Side-chain recognition between a minibinder and SsrA-binding protein

The target was the SsrA-binding protein of Halothermothrix orenii, a member of the family that partners tmRNA in rescuing stalled bacterial ribosomes. Its site combined a face of strands bearing aromatic and aliphatic side chains, a rim of polar loops, and a long, highly charged helix near the end of the chain.

The target sequence was: MGQDNIKVIARNKKARHDFFIEETYESGIILRGTEIKSVREGRVNLKDSFALVENGEVFLYNMHISPYKQGNRYNHDPGRKRKLLLHKSEIRKLIGKTKQRGYSLVPLSIYLKNNLAKIELALAKGKKKYDKRQEIAKKTAEREIRRAFKERQRY

The starting design, a helical minibinder of 78 residues, was: DDGEESPSAKRRIRAFAKVLRRRLRRDPRLSRRDRRAIRAVLRLYESGELDFEFMVSAMQRFSRRDPGLARQFERAAQ

Predicted starting complex, target first:
Amino acid sequence: MGQDNIKVIARNKKARHDFFIEETYESGIILRGTEIKSVREGRVNLKDSFALVENGEVFLYNMHISPYKQGNRYNHDPGRKRKLLLHKSEIRKLIGKTKQRGYSLVPLSIYLKNNLAKIELALAKGKKKYDKRQEIAKKTAEREIRRAFKERQRY
Amino acid sequence: DDGEESPSAKRRIRAFAKVLRRRLRRDPRLSRRDRRAIRAVLRLYESGELDFEFMVSAMQRFSRRDPGLARQFERAAQ
């Protein structure tokens, strides 16, 4: 009998606390060397990780995978960025959504599905409220960013 | 404390600021508006008001316009 087993390895509790989750996606992840062995042992941390859309691909930053004790010594960067694997239509949607103000991509969990590592990737907005001075300062910076990117559209 | 950024987040925010300062210094392709946007974000950093959420959102937009920025961030964040 086929078995579709899902085993959650780690959760990003801080992300669920700090963000409103709009949508979630199941993504694959490209791992190197013995990283999959560390993941299976639960030696992974998602706290303060995030993803970026870069040149039509999605990369996960700041996910920590501890080195496997019998692993290749060249895996000394436990926090290296890693490519996420999503369907082309999903990437196109994320490209559009992340152009919008305030959207972030954050991982909510890493799990095994049929022995393959998967990331639960969220399209999310931050919950944090700021005092009036902080809000004005951030609105000012946001306005300058928006103006810099709209400059092309005026032509 | 829930009000403070984690040590990991603080390192990433500092790395982002470092990359932005380097861009101001070394990138001749920056428009006047690009420079103003970068300076505005750096003022947030210098005042202690640049947080993780803002950094991620800003980096996503800056990286789209400049794909090399994300690679520089990864190097600086190590």
């Amino acid at each position: 009998m086929g078995q579709d087993n899902i085993k959650v390895i780690a959760r990003n509790k801080k992300a669920r606390h700090d963000f409103f989750i709009e949508e979630t996606y199941e993504s694959g992840i490209i791992l190197r060397g013995t990283e999959i062995k560390s993941v299976r042992e639960g030696r992974v941390n998602l706290k303060d990780s995030f993803a970026l859309v870069e040149n039509g691909e999605v990369f996960l930053y700041n996910m920590h995978i501890s080195p496997y004790k019998q692993g290749n010594r060249y895996n000394h960067d436990p926090g290296r960025k890693r490519k996420l694997l999503l369907h082309k239509s999903e990437i196109r949607k994320l490209i559009g959504k992340t152009k919008q103000r305030g959207y972030s991509l954050v991982p909510l969990s890493i799990y095994l599905k049929n022995n393959l590592a998967k990331i639960e990737l969220a399209l999310a907005k931050g919950k944090k409220k700021y005092d009036k001075r902080q809000e004005i300062a951030k609105k000012t910076a946001e306005r300058e960013i928006r103006r810099a990117f709209k400059e092309r559209q005026r032509y | 404390d829930d009000g403070e950024e984690s040590p990991s987040a603080k390192r990433r925010i500092r790395a982002f600021a470092k990359v932005l300062r380097r861009r101001l210094r070394r990138d001749p392709r920056l428009s006047r508006r690009d420079r103003r946007a970068i300076r505005a974000v750096l003022r947030l950093y210098e005042s202690g008001e640049l947080d993780f959420e803002f950094m991620v959102s800003a980096m996503q937009r800056f990286s789209r316009r400049d794909p090399g920025l994300a690679r520089q961030f990864e190097r600086a964040a190590q």

Nothing was measured, and all structures and effects on binding were computed predictions. Each step placed one mutation in the best design so far, initially the starting binder.

The first step was R65Q, in helix 3. The arginine had hydrogen-bonded to the backbone of target A148 and lain against F149, near the like charge of R152. Toward this target, the variant was predicted to bind about as well as the start, which was retained. Glutamine touched target F149 and R152 and hydrogen-bonded to R152 and the backbones of A148 and F149. Losses elsewhere, including the salt bridge from binder R61 to target E142, may have offset these gains.

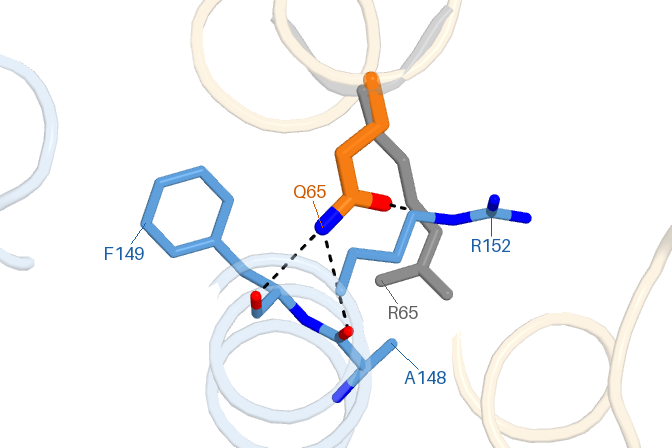
R65Q beside target A148, F149 and R152, with the old side chain gray, the new one orange and target residues blue. The close-ups each come from a single predicted structure, whose polar contacts are dashed; only those that persist from model to model count as bonds in the text.

D51Y replaced a loop aspartate that had formed a salt bridge with target K138 and a hydrogen bond with Y130. Predicted affinity was compromised relative to the start. The variant could not be placed reliably, so its contacts were unknown, but loss of the charge pair was a plausible cause.

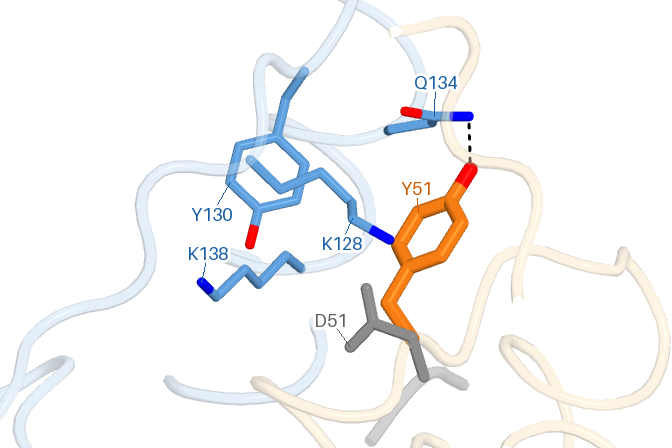
D51Y with target K128, Y130, Q134 and K138.

R33H altered a helix 2 arginine that had rested against target A148 and E151. Following this mutation, the target was expected to be bound less well than by the start. No dependable structure emerged. Histidine, shorter and mostly neutral, may have lacked the reach and charge to suit the glutamate.

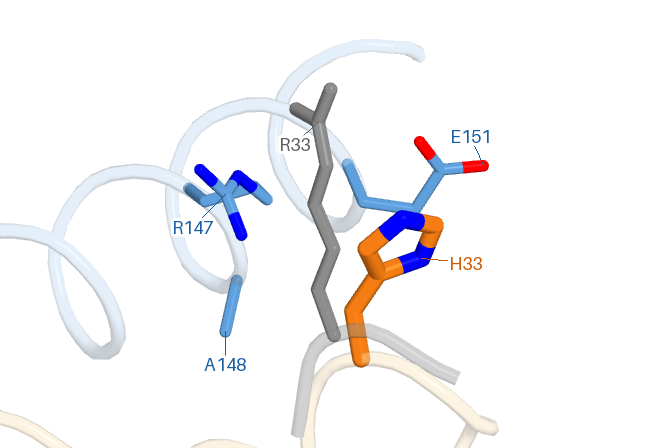
R33H with target R147, A148 and E151, the old binder laid onto the new pose.

M59W exchanged a helix 3 methionine that had lain on target F50 and L52. The likely result was weaker binding than the start. The modelled arrangement was uncertain, though a rigid indole may have been too bulky where a flexible chain had fitted against the strands.

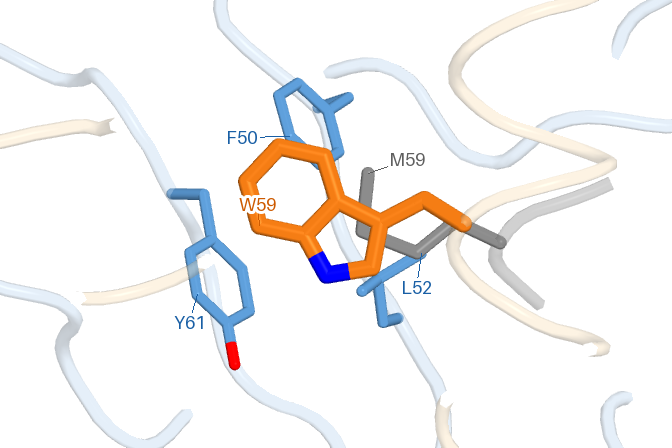
M59W with target F50, L52 and Y61.

R65A shortened the arginine that had met target A148 and F149 close to R152. In the model, the variant looked neither better nor worse than the start, and it was not kept. Alanine touched target F149 and R152 without the backbone hydrogen bond. Together with R65Q, this suggested that arginine contributed little on balance here.

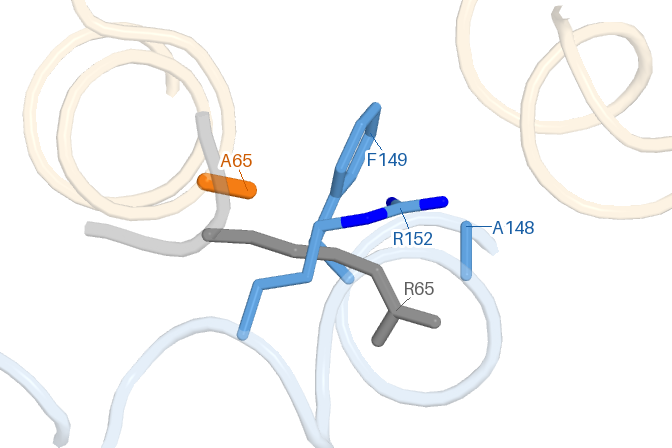
R65A with target A148, F149 and R152.

F54H changed a helix 3 phenylalanine that had contacted K138, A141 and I145 on the target's long helix. The variant behaved in the prediction as a poorer binder than the start. Its contacts could not be assigned with confidence, but the more polar ring probably suited this patch of hydrocarbon less well.

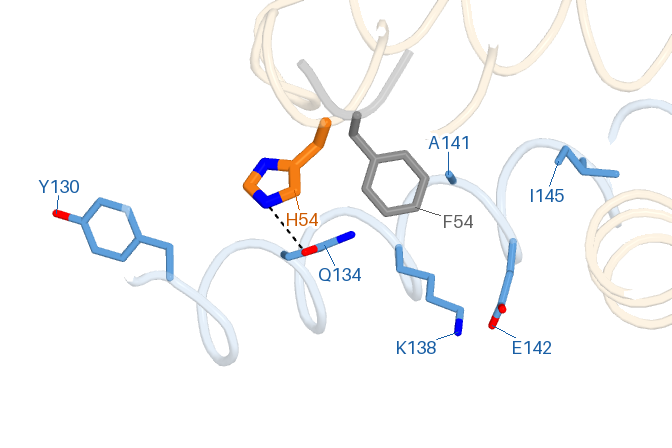
F54H with target Y130, Q134, K138, A141, E142 and I145.

D51W returned to the loop aspartate that had engaged target Y130 and K138. Against the target, this variant was predicted to be a worse binder than the start. Its placement was unresolved. That both aromatic replacements fared poorly suggested a preference for a small, acidic residue beside the lysine.

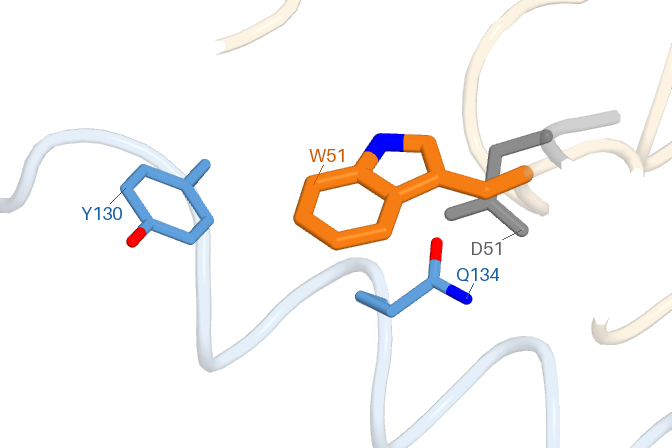
D51W with target Y130 and Q134, the old binder laid onto the new pose.

R36Y replaced a helix 2 arginine that had paired with target E144 while lying near the positive R147. Computed affinity fell below that of the start. No trustworthy geometry was obtained, but the salt bridge may have been worth more than any relief from repulsion.

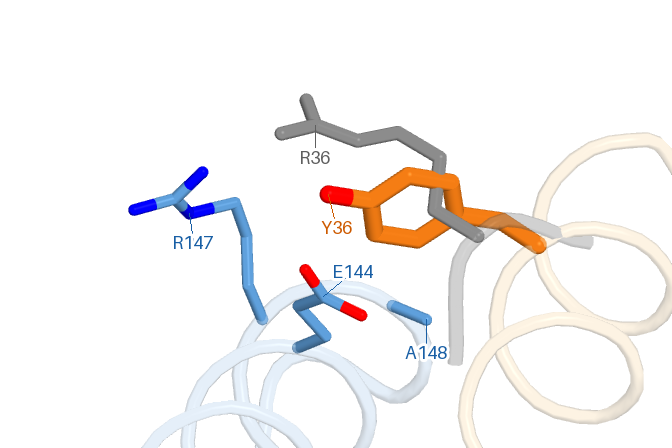
R36Y with target E144, R147 and A148.

E53H altered a glutamate early in helix 3 that had touched target F19 and G126 and hydrogen-bonded to Y130. After this mutation, the target was expected to be held more weakly than by the start. The complex was too uncertain to show why, although histidine may have fitted this corner poorly.

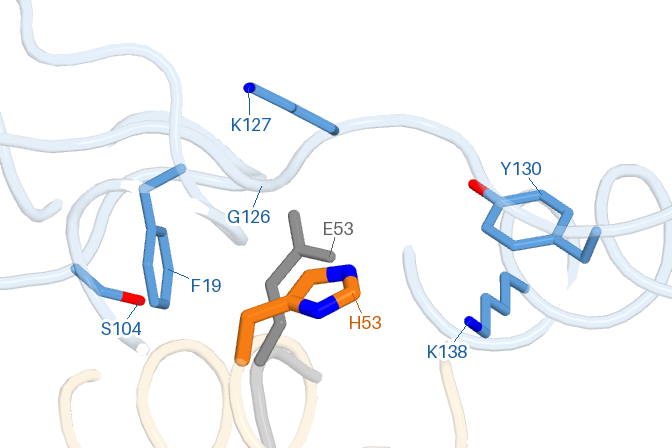
E53H with target F19, S104, G126, K127, Y130 and K138.

S31H changed a loop serine that had only grazed target E151. In short, predicted binding was worse than for the start. The variant had no reliable placement, and the serine's marginal contact did not explain the result.

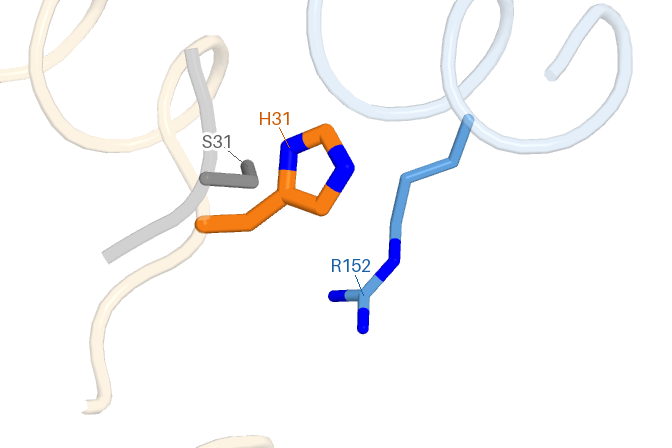
S31H with target R152, the old binder laid onto the new pose.

R12L replaced a helix 1 arginine that had lain against target N62 and hydrogen-bonded to it. In the model, the variant looked like a far better binder than the start, and it became the best design so far. Leucine kept the contact with target N62, while the neighbouring binder R11 now supplied a hydrogen bond to it. A compact nonpolar side chain may have covered this spot without the cost of immobilizing an arginine and stripping away its water.

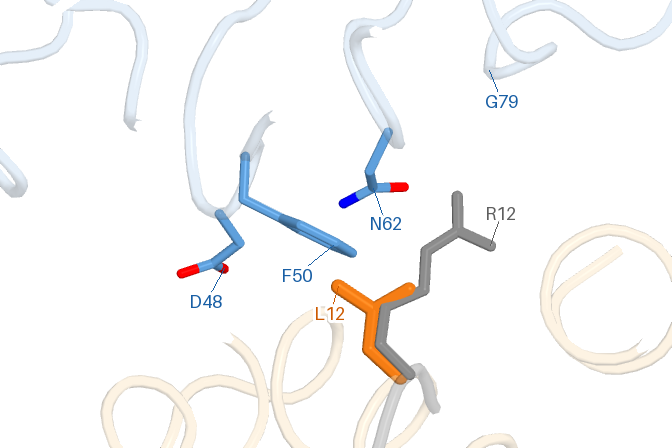
R12L with target D48, F50, N62 and G79.

S8N, made with R12L in place, changed a helix 1 serine that had touched target D48 and hydrogen-bonded to N62. The variant behaved in the prediction as a weaker binder than the best design so far. Asparagine only skimmed target K47, D48 and N62, and binder E74 lost its salt bridge to target K81. The longer amide apparently could not reproduce the hydroxyl's short-range hydrogen bond.

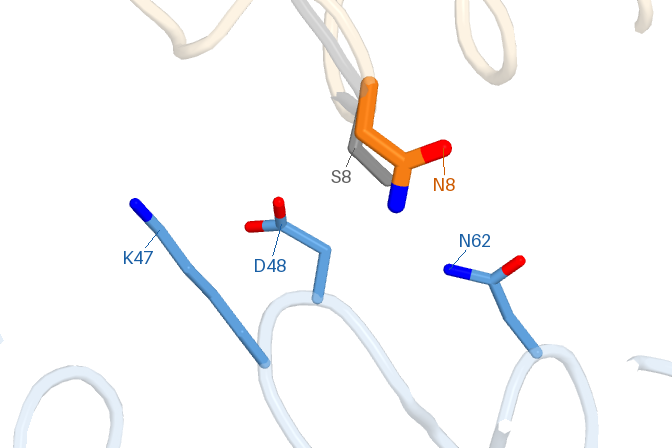
S8N with target K47, D48 and N62.

S8R replaced the same serine beside target D48 and N62. For this target, the variant was predicted to be a far worse binder than the R12L design. Arginine hydrogen-bonded to target N62 and H64 and to the backbones of K47 and N62, but the bond from binder R11 to target N62 disappeared, as did the salt bridge from binder E74 to target K81. Both replacements suggested that anything larger than serine unsettled the interface, even when it made bonds of its own.

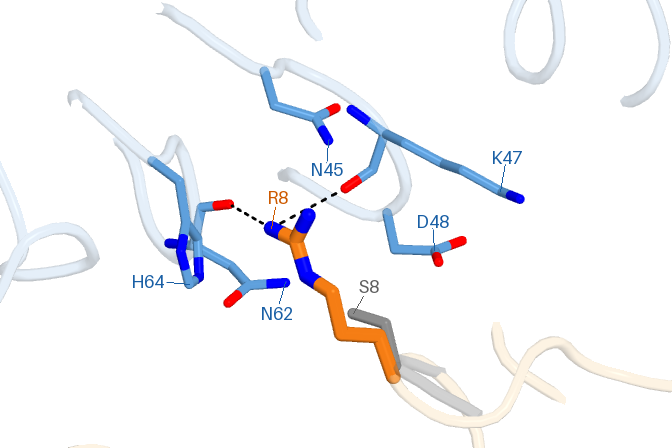
S8R with target N45, K47, D48, N62 and H64.

D66F changed an aspartate in the loop after helix 3 that had made no consistent contact with the target. Predicted affinity improved, and the mutation joined R12L in the best design so far. Phenylalanine settled against target F149. Covering that aromatic surface probably outweighed the contacts lost between binder F54 and target A141 and between binder M59 and target F50.

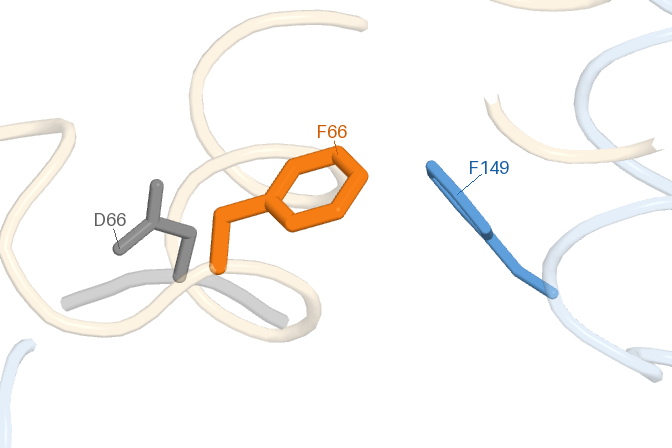
D66F with target F149.

S57I replaced a helix 3 serine that had touched target G102 and hydrogen-bonded to its backbone. Following the mutation, the target was expected to be bound less well than by the best design so far. Isoleucine still met the glycine but had no hydroxyl for the bond. Its branched bulk may also have displaced neighbours, since binder F52 and E53 lost contact with target F19 and G126, respectively.

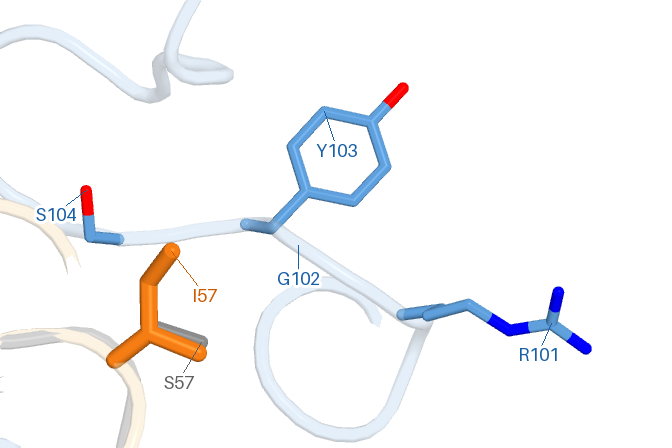
S57I with target R101, G102, Y103 and S104.

V56H altered a helix 3 valine seated against target F50 and S104. The prediction, in brief, was far weaker binding than for the best design so far. Histidine kept both contacts and added a hydrogen bond to the backbone of target A51, while binder F52 parted from target F19. The new bond probably could not repay the burial of a larger, polar ring in a space suited to valine.

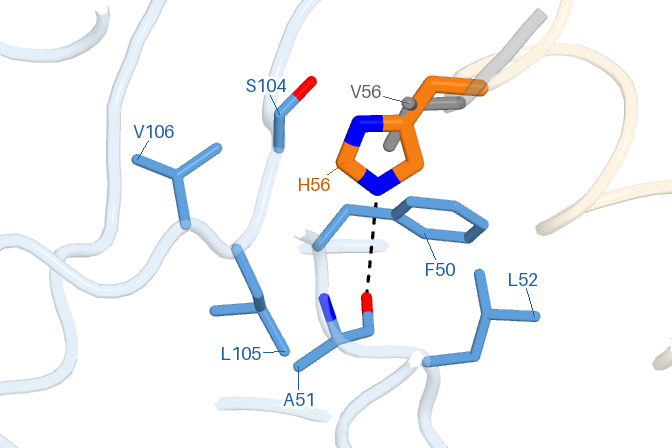
V56H with target F50, A51, L52, S104, L105 and V106.

A58L enlarged a helix 3 alanine that had only brushed target I145. In the model, the variant looked like a slightly better binder, and the mutation was carried forward with R12L and D66F. Leucine likewise scarcely reached the isoleucine. Binder M59 regained target F50, but binder F54 and R61 lost target I145, and binder S57 lost its bond to target G102. These mixed changes did not explain the small gain.

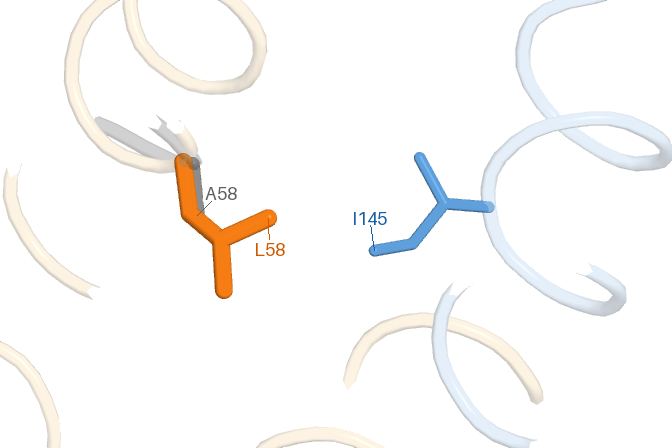
A58L with target I145.

D34M replaced a helix 2 aspartate at the fringe of target A148 and F149. The variant behaved in the prediction as a poorer binder than the best design so far. Methionine made fuller contact with both residues, yet binder E53, V56 and M59 lost target G126, S104 and F50, respectively. A closer fit on the target's helix may have come at the expense of its strands.

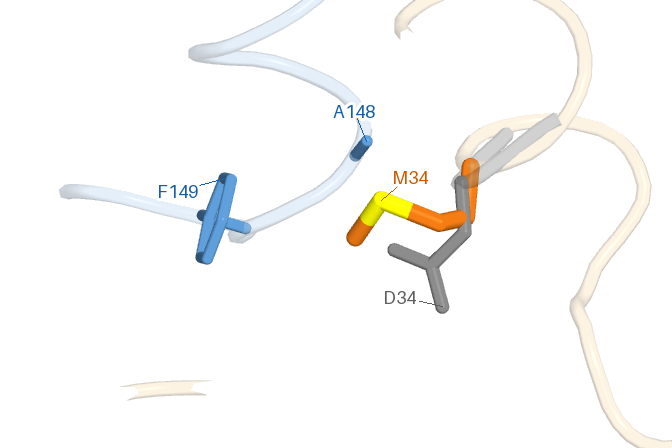
D34M with target A148 and F149.

E53P changed the helix 3 glutamate, which in this design had touched target D18, F19 and G126, bringing two negative charges together. Toward the target, the variant was predicted to be a better binder than the best design so far, and it was kept. Proline retained target D18 and F19, and the backbone of binder E49 gained a hydrogen bond to target Q134. Charge removal alone seemed insufficient, since histidine had fared worse in the starting design. Proline probably combined relief from repulsion with a compact shape suited to the first turn of a helix.

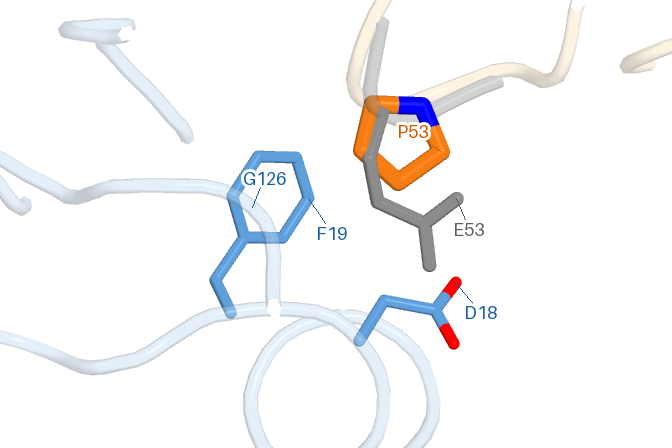
E53P with target D18, F19 and G126.

The best design overall carried R12L, E53P, A58L and D66F. It had a confidently modelled interface and was predicted to bind far better than the start.

Its sequence was: DDGEESPSAKRLIRAFAKVLRRRLRRDPRLSRRDRRAIRAVLRLYESGELDFPFMVSLMQRFSRRFPGLARQFERAAQ

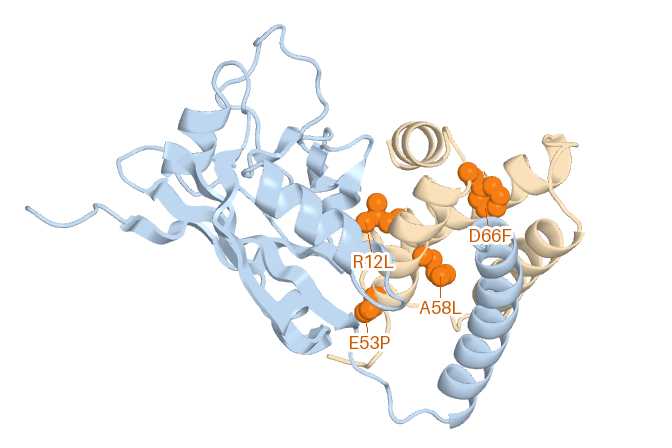
The whole final complex, with the target pale blue, the binder pale orange and side chains that differ from the start as orange spheres.

The predictions favored a binder whose helix 3 laid closely fitted nonpolar side chains across the target's strands, with binder F52, V56 and M59 covering target F50 and L52, and a proline at 53 beside target D18 and F19. At the target's D48 and N62 loops, they favored a small serine at binder position 8 and, most strongly, leucine over arginine at 12. Along the target's long helix, they favored phenylalanines at binder positions 54 and 66, arginines at 33 and 36 facing target E151 and E144, and an aspartate at 51 facing target K138.

Leucine at binder position 58 was a slight preference, while 65 accepted arginine, glutamine or alanine. The binder changes to avoid, by these predictions, were added bulk at 8, 57 or 59, histidine at 31, 33, 53, 54 or 56, methionine at 34, and aromatic rings in place of the charged residues at 36 and 51.